User: What surface of the target does this 66-residue minibinder cover? The target is a GNAT family N-acetyltransferase from Spirochaetales, or possibly one domain of it.

Target sequence: MEFKIIENPDVVAVNEIRDRLRAYNKEFWEEKTKVQYSLTACENECLAGGIIFSLFGQWLEIEFFWVDQEFRFRGIGSELLRKTEAFAKDNGCKTSVVNTMSFQAKPFYEKHGYTVKYTQNNYPKTSSRYYLEKSLE

Starting binder sequence: NLLDEYLWRYYLDLGVYYLSEYNYVLHFGDDDETDDDLEYYKEKSKKYFELAKKYGEVPEAYFKFQ

A model of the two together, with the target as the first chain:
């Protein structure tokens, strides 16, 4: 039996393993598609902020979220989050999840009713990564 | 020593706490937050990172405020 570690494998090699796993698991998946969305806030053709998220079954997954500091203090972040949560709820989602680094804006999510469910300490080394969840029900 | 390691972690975590408040207000602050809040959180964060430096290393990026 030969075992080989390859750094930065090519996409074909990665897809071969992924596709074999997917073929084995095909009949077990009750939800086949994760759909990615974007919601942006623009003023005078200037991008003030945006949120990138995915819906997968009953889950809203927040992936990227940013508001330009030039547009701070205007509630744009809160509005983007509320609209995203409402859209997800209308599409059958029951739970929202986000991860954030200890130096990022964890207090923003907590203010909006998110709570920490899991913490990766020393991630990647001295920081922490938090996984937060909120019920949409 | 164990005391130094404890104090390093304690002050580092306080610095990061105030940094996270700063970044919250900077990017997601509502109409009841102000530039005075930003300055307060910035000063508190820098203070605790400077304290942490007495007992261990602190990433230089933590002192960069935009």
């Amino acid at each position: 039996m030969e075992f080989k570690i390859i750094e930065n494998p090519d996409v074909v090699a990665v897809n071969e393993i992924r596709d074999r796993l997917r073929a084995y698991n095909k009949e077990f998946w009750e939800e086949k598609t994760k759909v990615q969305y974007s919601l942006t806030a623009c003023e005078n053709e200037c991008l003030a902020g945006g949120i990138i998220f995915s819906l997968f079954g009953q889950w809203l997954e927040i992936e990227f979220f940013w508001v330009d500091q030039e547009f701070r203090f205007r509630g744009i972040g809160s509005e983007l989050l509320r609209k995203t949560e409402a859209f997800a709820k209308d599409n059958g989602c029951k739970t929202s999840v986000v991860n954030t680094m200890s130096f990022q804006a964890k207090p923003f999510y907590e203010k909006h009713g998110y709570t920490v469910k899991y913490t990766q300490n020393n991630y990647p080394k001295t920081s922490s990564r938090y996984y937060l969840e909120k019920s949409l029900e | 020593n164990l005391l130094d390691e404890y104090l390093w972690r304690y002050y580092l975590d306080l610095g990061v706490y105030y940094l996270s408040e700063y970044n919250y207000v900077l990017h997601f602050g509502d109409d009841d937050e102000t530039d005075d809040d930003l300055e307060y959180y910035k000063e508190k964060s820098k203070k605790y990172f400077e304290l942490a430096k007495k007992y261990g290393e602190v990433p230089e990026a933590y002192f960069k405020f935009q």

Model: It covers a hydrophobic patch formed by the target's Phe65, Val67, Ala105, Pro107 and Phe108, along with loops carrying Phe73, Phe103 and Thr126. The binder's first helix lies across this surface, while the following loop and second helix make salt bridges to the target's Lys111 and Arg72. All structures and binding outcomes here are computed predictions, not measurements. Each round mutates the template, meaning the best design so far.

User: What does D30N do in the first round?

Model: Predicted binding is essentially unchanged, and the template stays. In the binder's loop, Asp30 hydrogen-bonds to target Ser78 and pairs with Lys111. Neutral asparagine loses both interactions and only grazes target Phe73, Arg74 and Gly75, suggesting that those links are dispensable here.

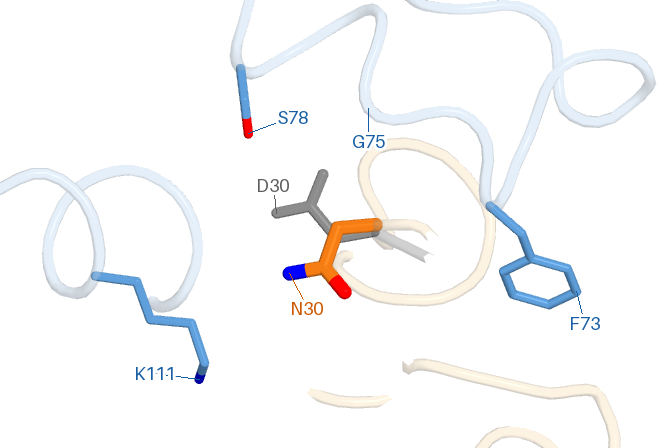
D30N near target Phe73, Gly75, Ser78 and Lys111, with the old side chain gray, the new one orange and target residues blue. Each close-up shows one of several predicted models, with close polar atoms joined by dashes; some don't hold up in repeat predictions, and the text doesn't count them.

User: And L19N, in the first helix?

Model: It underperforms badly in silico and is dropped. Binder Leu19 only brushes target Phe103, yet the mutant has no reliable placement on the target. So light a contact hardly explains the loss; asparagine may instead weaken the helix or its hydrophobic packing.

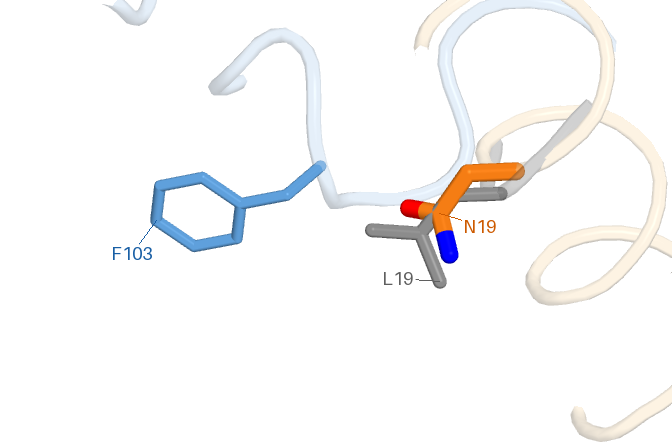
L19N beside target Phe103.

User: How does S20N fare?

Model: Predicted binding is sharply reduced, so Ser20 stays. This binder serine rests against target Pro107, and with asparagine the bound arrangement becomes uncertain. The spot may be too tight for a larger side chain.

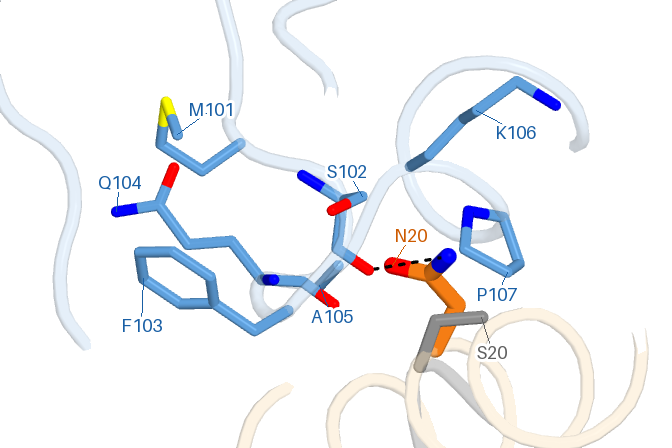
S20N with the target stretch from Met101 to Pro107.

User: What about L38I, in the second helix?

Model: The predicted effect is neutral, and the template keeps leucine. Both side chains lie against target Arg72 and Phe73, so the position seems to accept either hydrophobic shape.

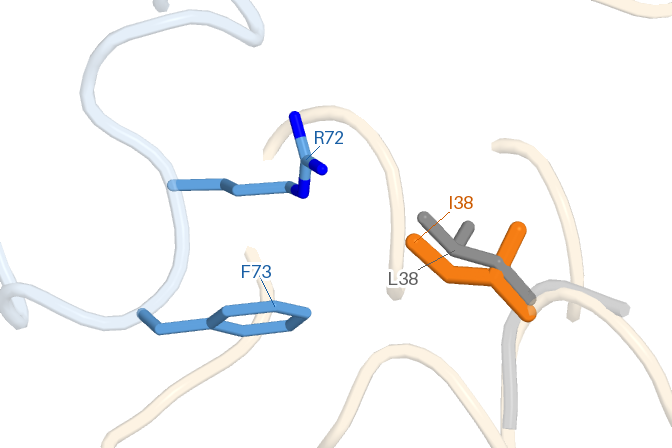
L38I beside target Arg72 and Phe73.

User: What happens with G29D?

Model: This is expected to be a weaker binder and is set aside. Binder Gly29, just past the first helix, shares a backbone hydrogen bond with target Phe73. The aspartate variant cannot be placed with confidence, perhaps because the turn needs glycine's flexibility or small size.

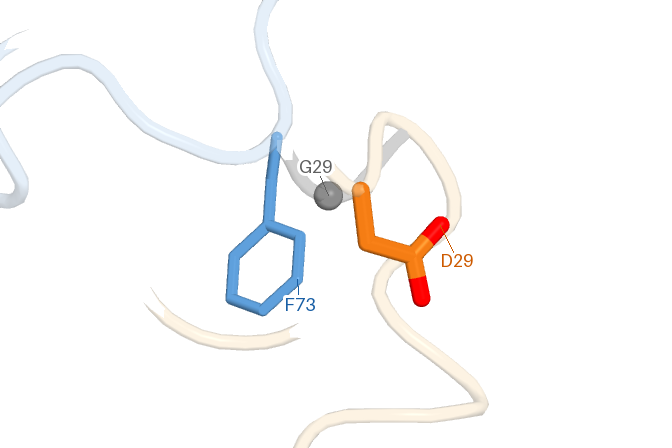
G29D next to target Phe73.

User: And the opposite charge, G29R?

Model: It also underperforms in silico, so Gly29 remains. Again, a defined backbone bond to target Phe73 gives way to an uncertain complex. Since both charges lose, the likelier problem is having a side chain here at all.

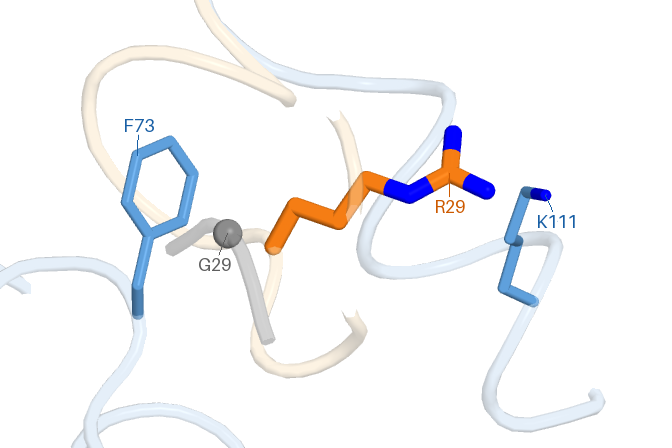
G29R with target Phe73 and Lys111.

User: What if L19I, F28W and D35N come together?

Model: The predicted effect is strongly negative, and none is kept. In the template, Leu19 skims target Phe103, Phe28 sits in the hydrophobic patch, and Asp35 forms a salt bridge with target Arg72. No dependable complex emerges for the mutant, and this round alone cannot assign blame.

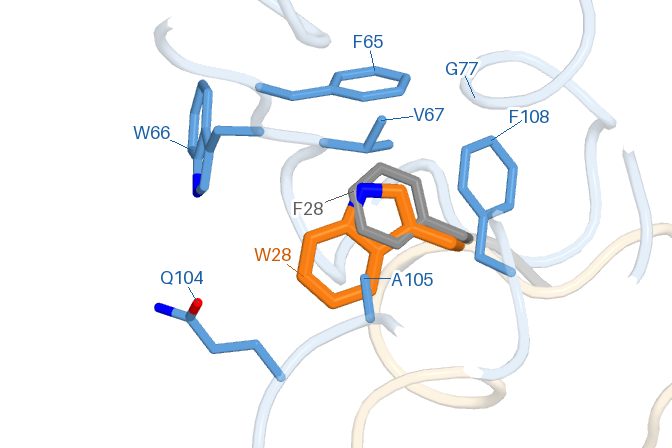
F28W among target Phe65, Trp66, Val67, Ala105 and Phe108.

User: What does F28W do alone?

Model: It is far inferior by the score, so phenylalanine stays. Binder Phe28 nestles among target Phe65, Val67, Ala105 and Phe108, whereas tryptophan leaves the binder without a convincing fit. Its larger ring probably overfills the site. That could account for the previous round, though it does not clear the other two mutations.

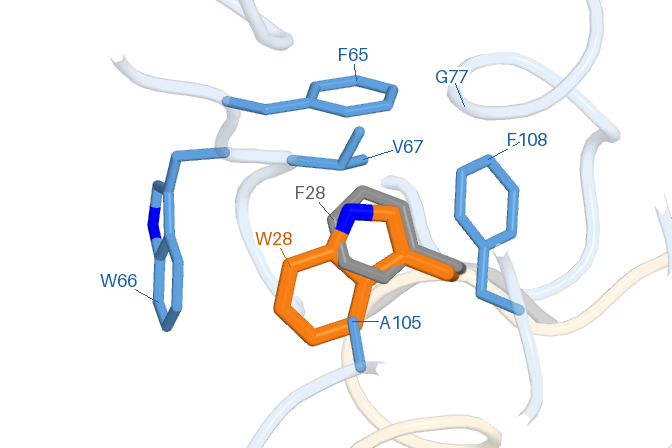
F28W with target Phe65, Val67, Gly77, Ala105 and Phe108.

User: How about E33F, in the loop?

Model: Predicted binding is improved, and this becomes the template. Binder Glu33 leans on target Phe73 and forms a salt bridge with Lys111. Phenylalanine gives up the bridge but keeps the Phe73 contact, and binder Asp31 gains a backbone hydrogen bond to that same residue. Aromatic packing and a better-seated loop plausibly outweigh the lost charge pair.

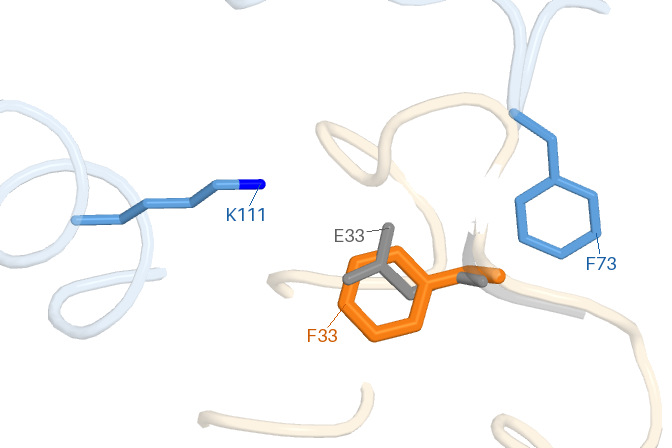
E33F near target Phe73 and Lys111.

User: What comes of L12I, E21D and Y24W?

Model: The combination is expected to be a much weaker binder than the new template and is discarded. Before mutation, binder Leu12 grazes target Thr126 and Glu21 meets Pro107, while binder Tyr24 covers Ala105, Pro107 and Phe108 and hydrogen-bonds to Lys111. Afterward, the binder's position is unclear. Replacing the well-connected tyrosine is a natural suspect, but isoleucine and aspartate also suit helices less than the residues they replace.

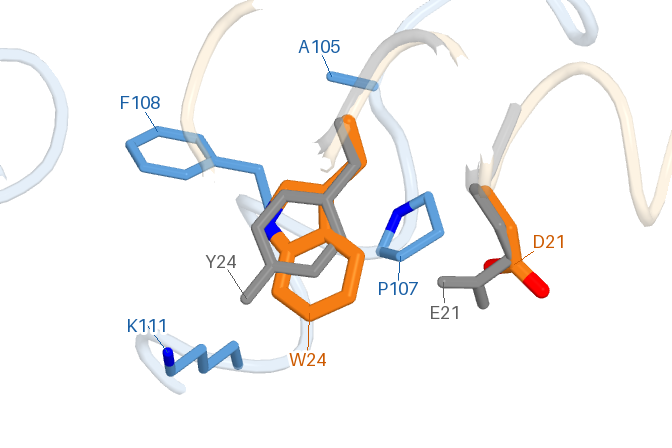
Y24W and E21D with target Ala105, Pro107, Phe108 and Lys111.

User: And N23G?

Model: Predicted binding is greatly reduced, so the template is unaltered. Binder Asn23 hydrogen-bonds to the backbone of target Phe103; glycine makes only a glancing contact with target Ala105. The missing bond and glycine's tendency to loosen a helix may both contribute.

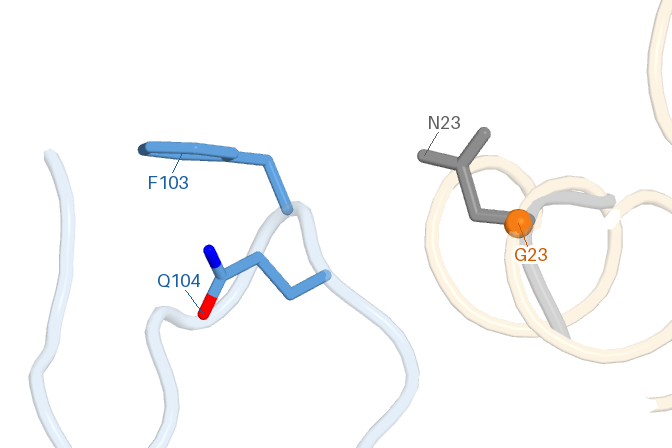
N23G beside target Phe103 and Gln104.

User: What about W8N, H27F and T34I together?

Model: They underperform in silico and are not carried forward. Binder Trp8 rests on target Thr126, whereas asparagine finds no lasting contact. Replacing binder His27 with phenylalanine preserves packing against target Trp66 and reaches Gln69, but loses the hydrogen bond to Val67's backbone. Binder position 34 just brushes target Phe73 either way. Elsewhere, the losses include binder Asp30's salt bridge and Tyr24's contact with target Ala105. No single mutation can be held responsible.

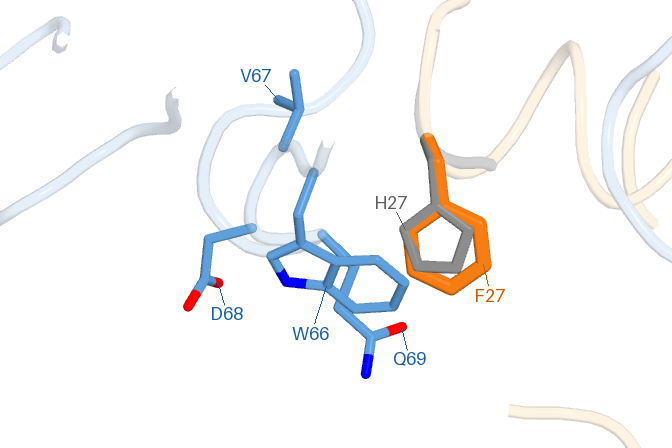
H27F with target Trp66, Val67, Asp68 and Gln69.

User: What does D35E change?

Model: Predicted binding stays about level, so the template keeps Asp35. The longer glutamate maintains the salt bridge from the second helix to target Arg72 and adds packing against Phe73. An extra contact evidently need not bring a gain.

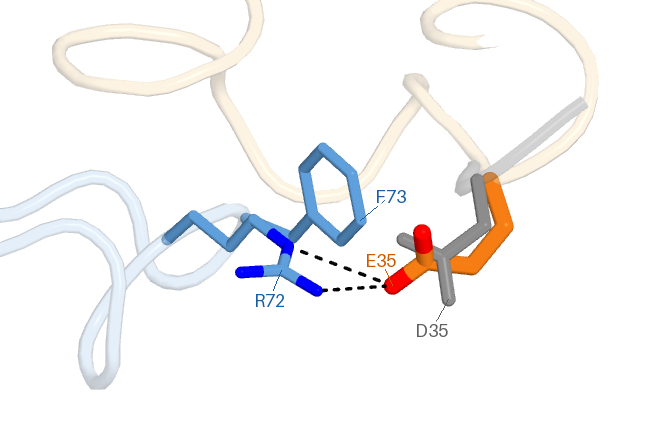
D35E beside target Arg72 and Phe73.

User: How does V16Y do?

Model: It outperforms the template in silico and replaces it. Binder Val16 contacts target Ser102, while tyrosine also reaches Phe103, Thr126 and Ser127, hydrogen-bonding to Thr126 and the backbone of Ser127. A long aromatic side chain with a polar tip seems well suited to spanning these two target loops. The gain comes even though binder Tyr62 loses its own bond to Ser127, and binder His27 and Phe28 lose packing against target Trp66.

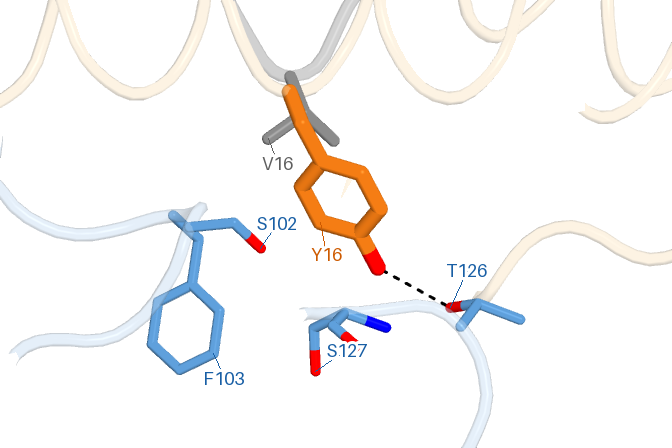
V16Y with target Ser102, Phe103, Thr126 and Ser127.

User: What happens with L19K, D35E and Q66K?

Model: The predicted effect is negative, and the template stands. Binder Leu19 by now lies against target Phe103, as does its lysine replacement. Glu35 again engages target Arg72 and Phe73, and the binder's terminal residue goes from no stable contact to skimming target Gln69. These contacts do not explain the decline. Since D35E alone is neutral and L19N is harmful on earlier templates, L19K is a plausible but unproven cause.

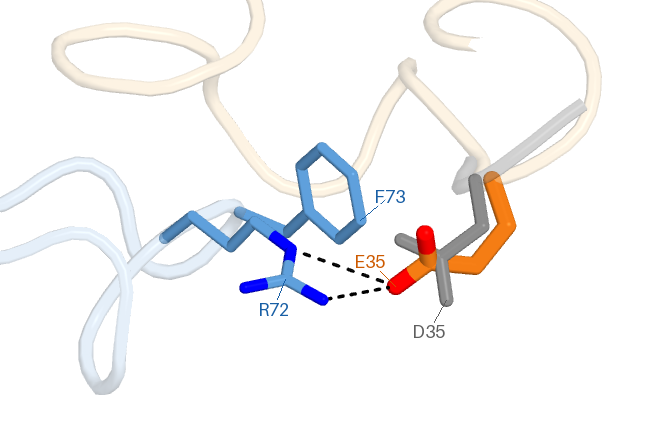
D35E near target Arg72 and Phe73.

User: And L3E, E21W and D35E?

Model: This is expected to be a stronger binder, and all three enter the template. Binder position 3 makes no consistent target contact before or after. Trp21 replaces glutamate against target Pro107, offering the kind of aromatic face that often suits a proline ring. Glu35 keeps the bridge to target Arg72 and adds Phe73, while binder Phe28 regains contact with target Trp66. The tryptophan is an appealing explanation, but its contribution is not isolated.

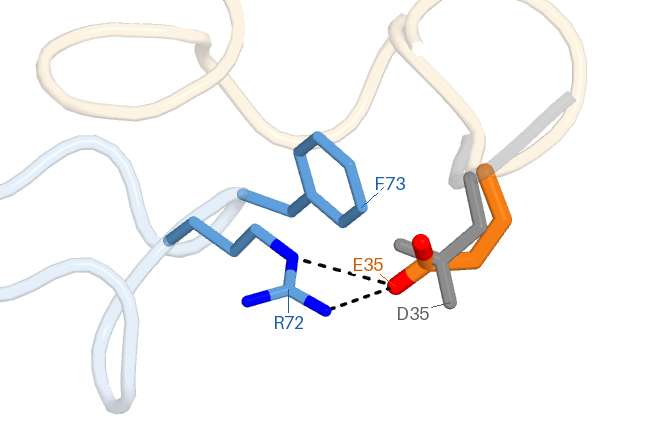
D35E with target Arg72 and Phe73.

User: Which design is best overall?

Model: The one carrying L3E, V16Y, E21W, E33F and D35E. It far outperforms the starting design in silico, and its interface is predicted with confidence.

Final binder sequence: NLEDEYLWRYYLDLGYYYLSWYNYVLHFGDDDFTEDDLEYYKEKSKKYFELAKKYGEVPEAYFKFQ

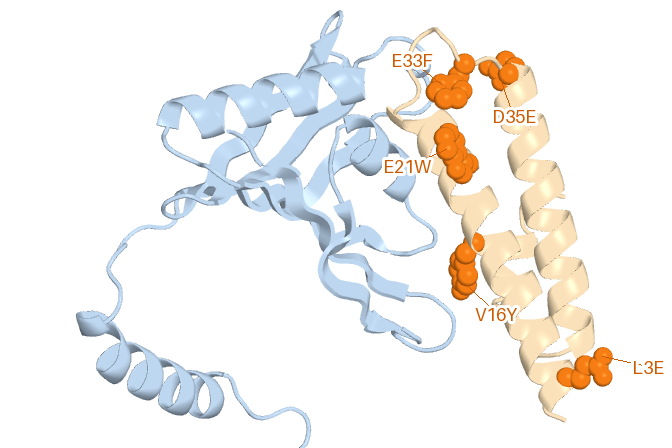
The whole final complex, with the target pale blue, the binder pale orange and side chains that differ from the start as orange spheres.

User: What does this target want from a binder?

Model: The predictions favor a helix that sets Phe28 and Tyr24 into the patch around target Ala105 and Phe108, with small Ser20 against target Pro107 and Asn23 bonding to the target backbone. They favor leucine at binder position 19 and glycine at 29, where the loop begins.

Around that core, they reward aromatic side chains: Tyr16 spanning the target's Phe103 and Thr126 loops, Phe33 against target Phe73, and possibly Trp21 on target Pro107. There is more freedom at binder position 35, where either acidic residue pairs with target Arg72, at 38, which takes leucine or isoleucine, and at 30, which tolerates asparagine.

They argue against tryptophan at 28, asparagine at 20, glycine at 23, charged residues at 29 and probably polar ones at 19. Keeping Trp8, Tyr24 and His27 also looks prudent, though their replacements appear only alongside other mutations.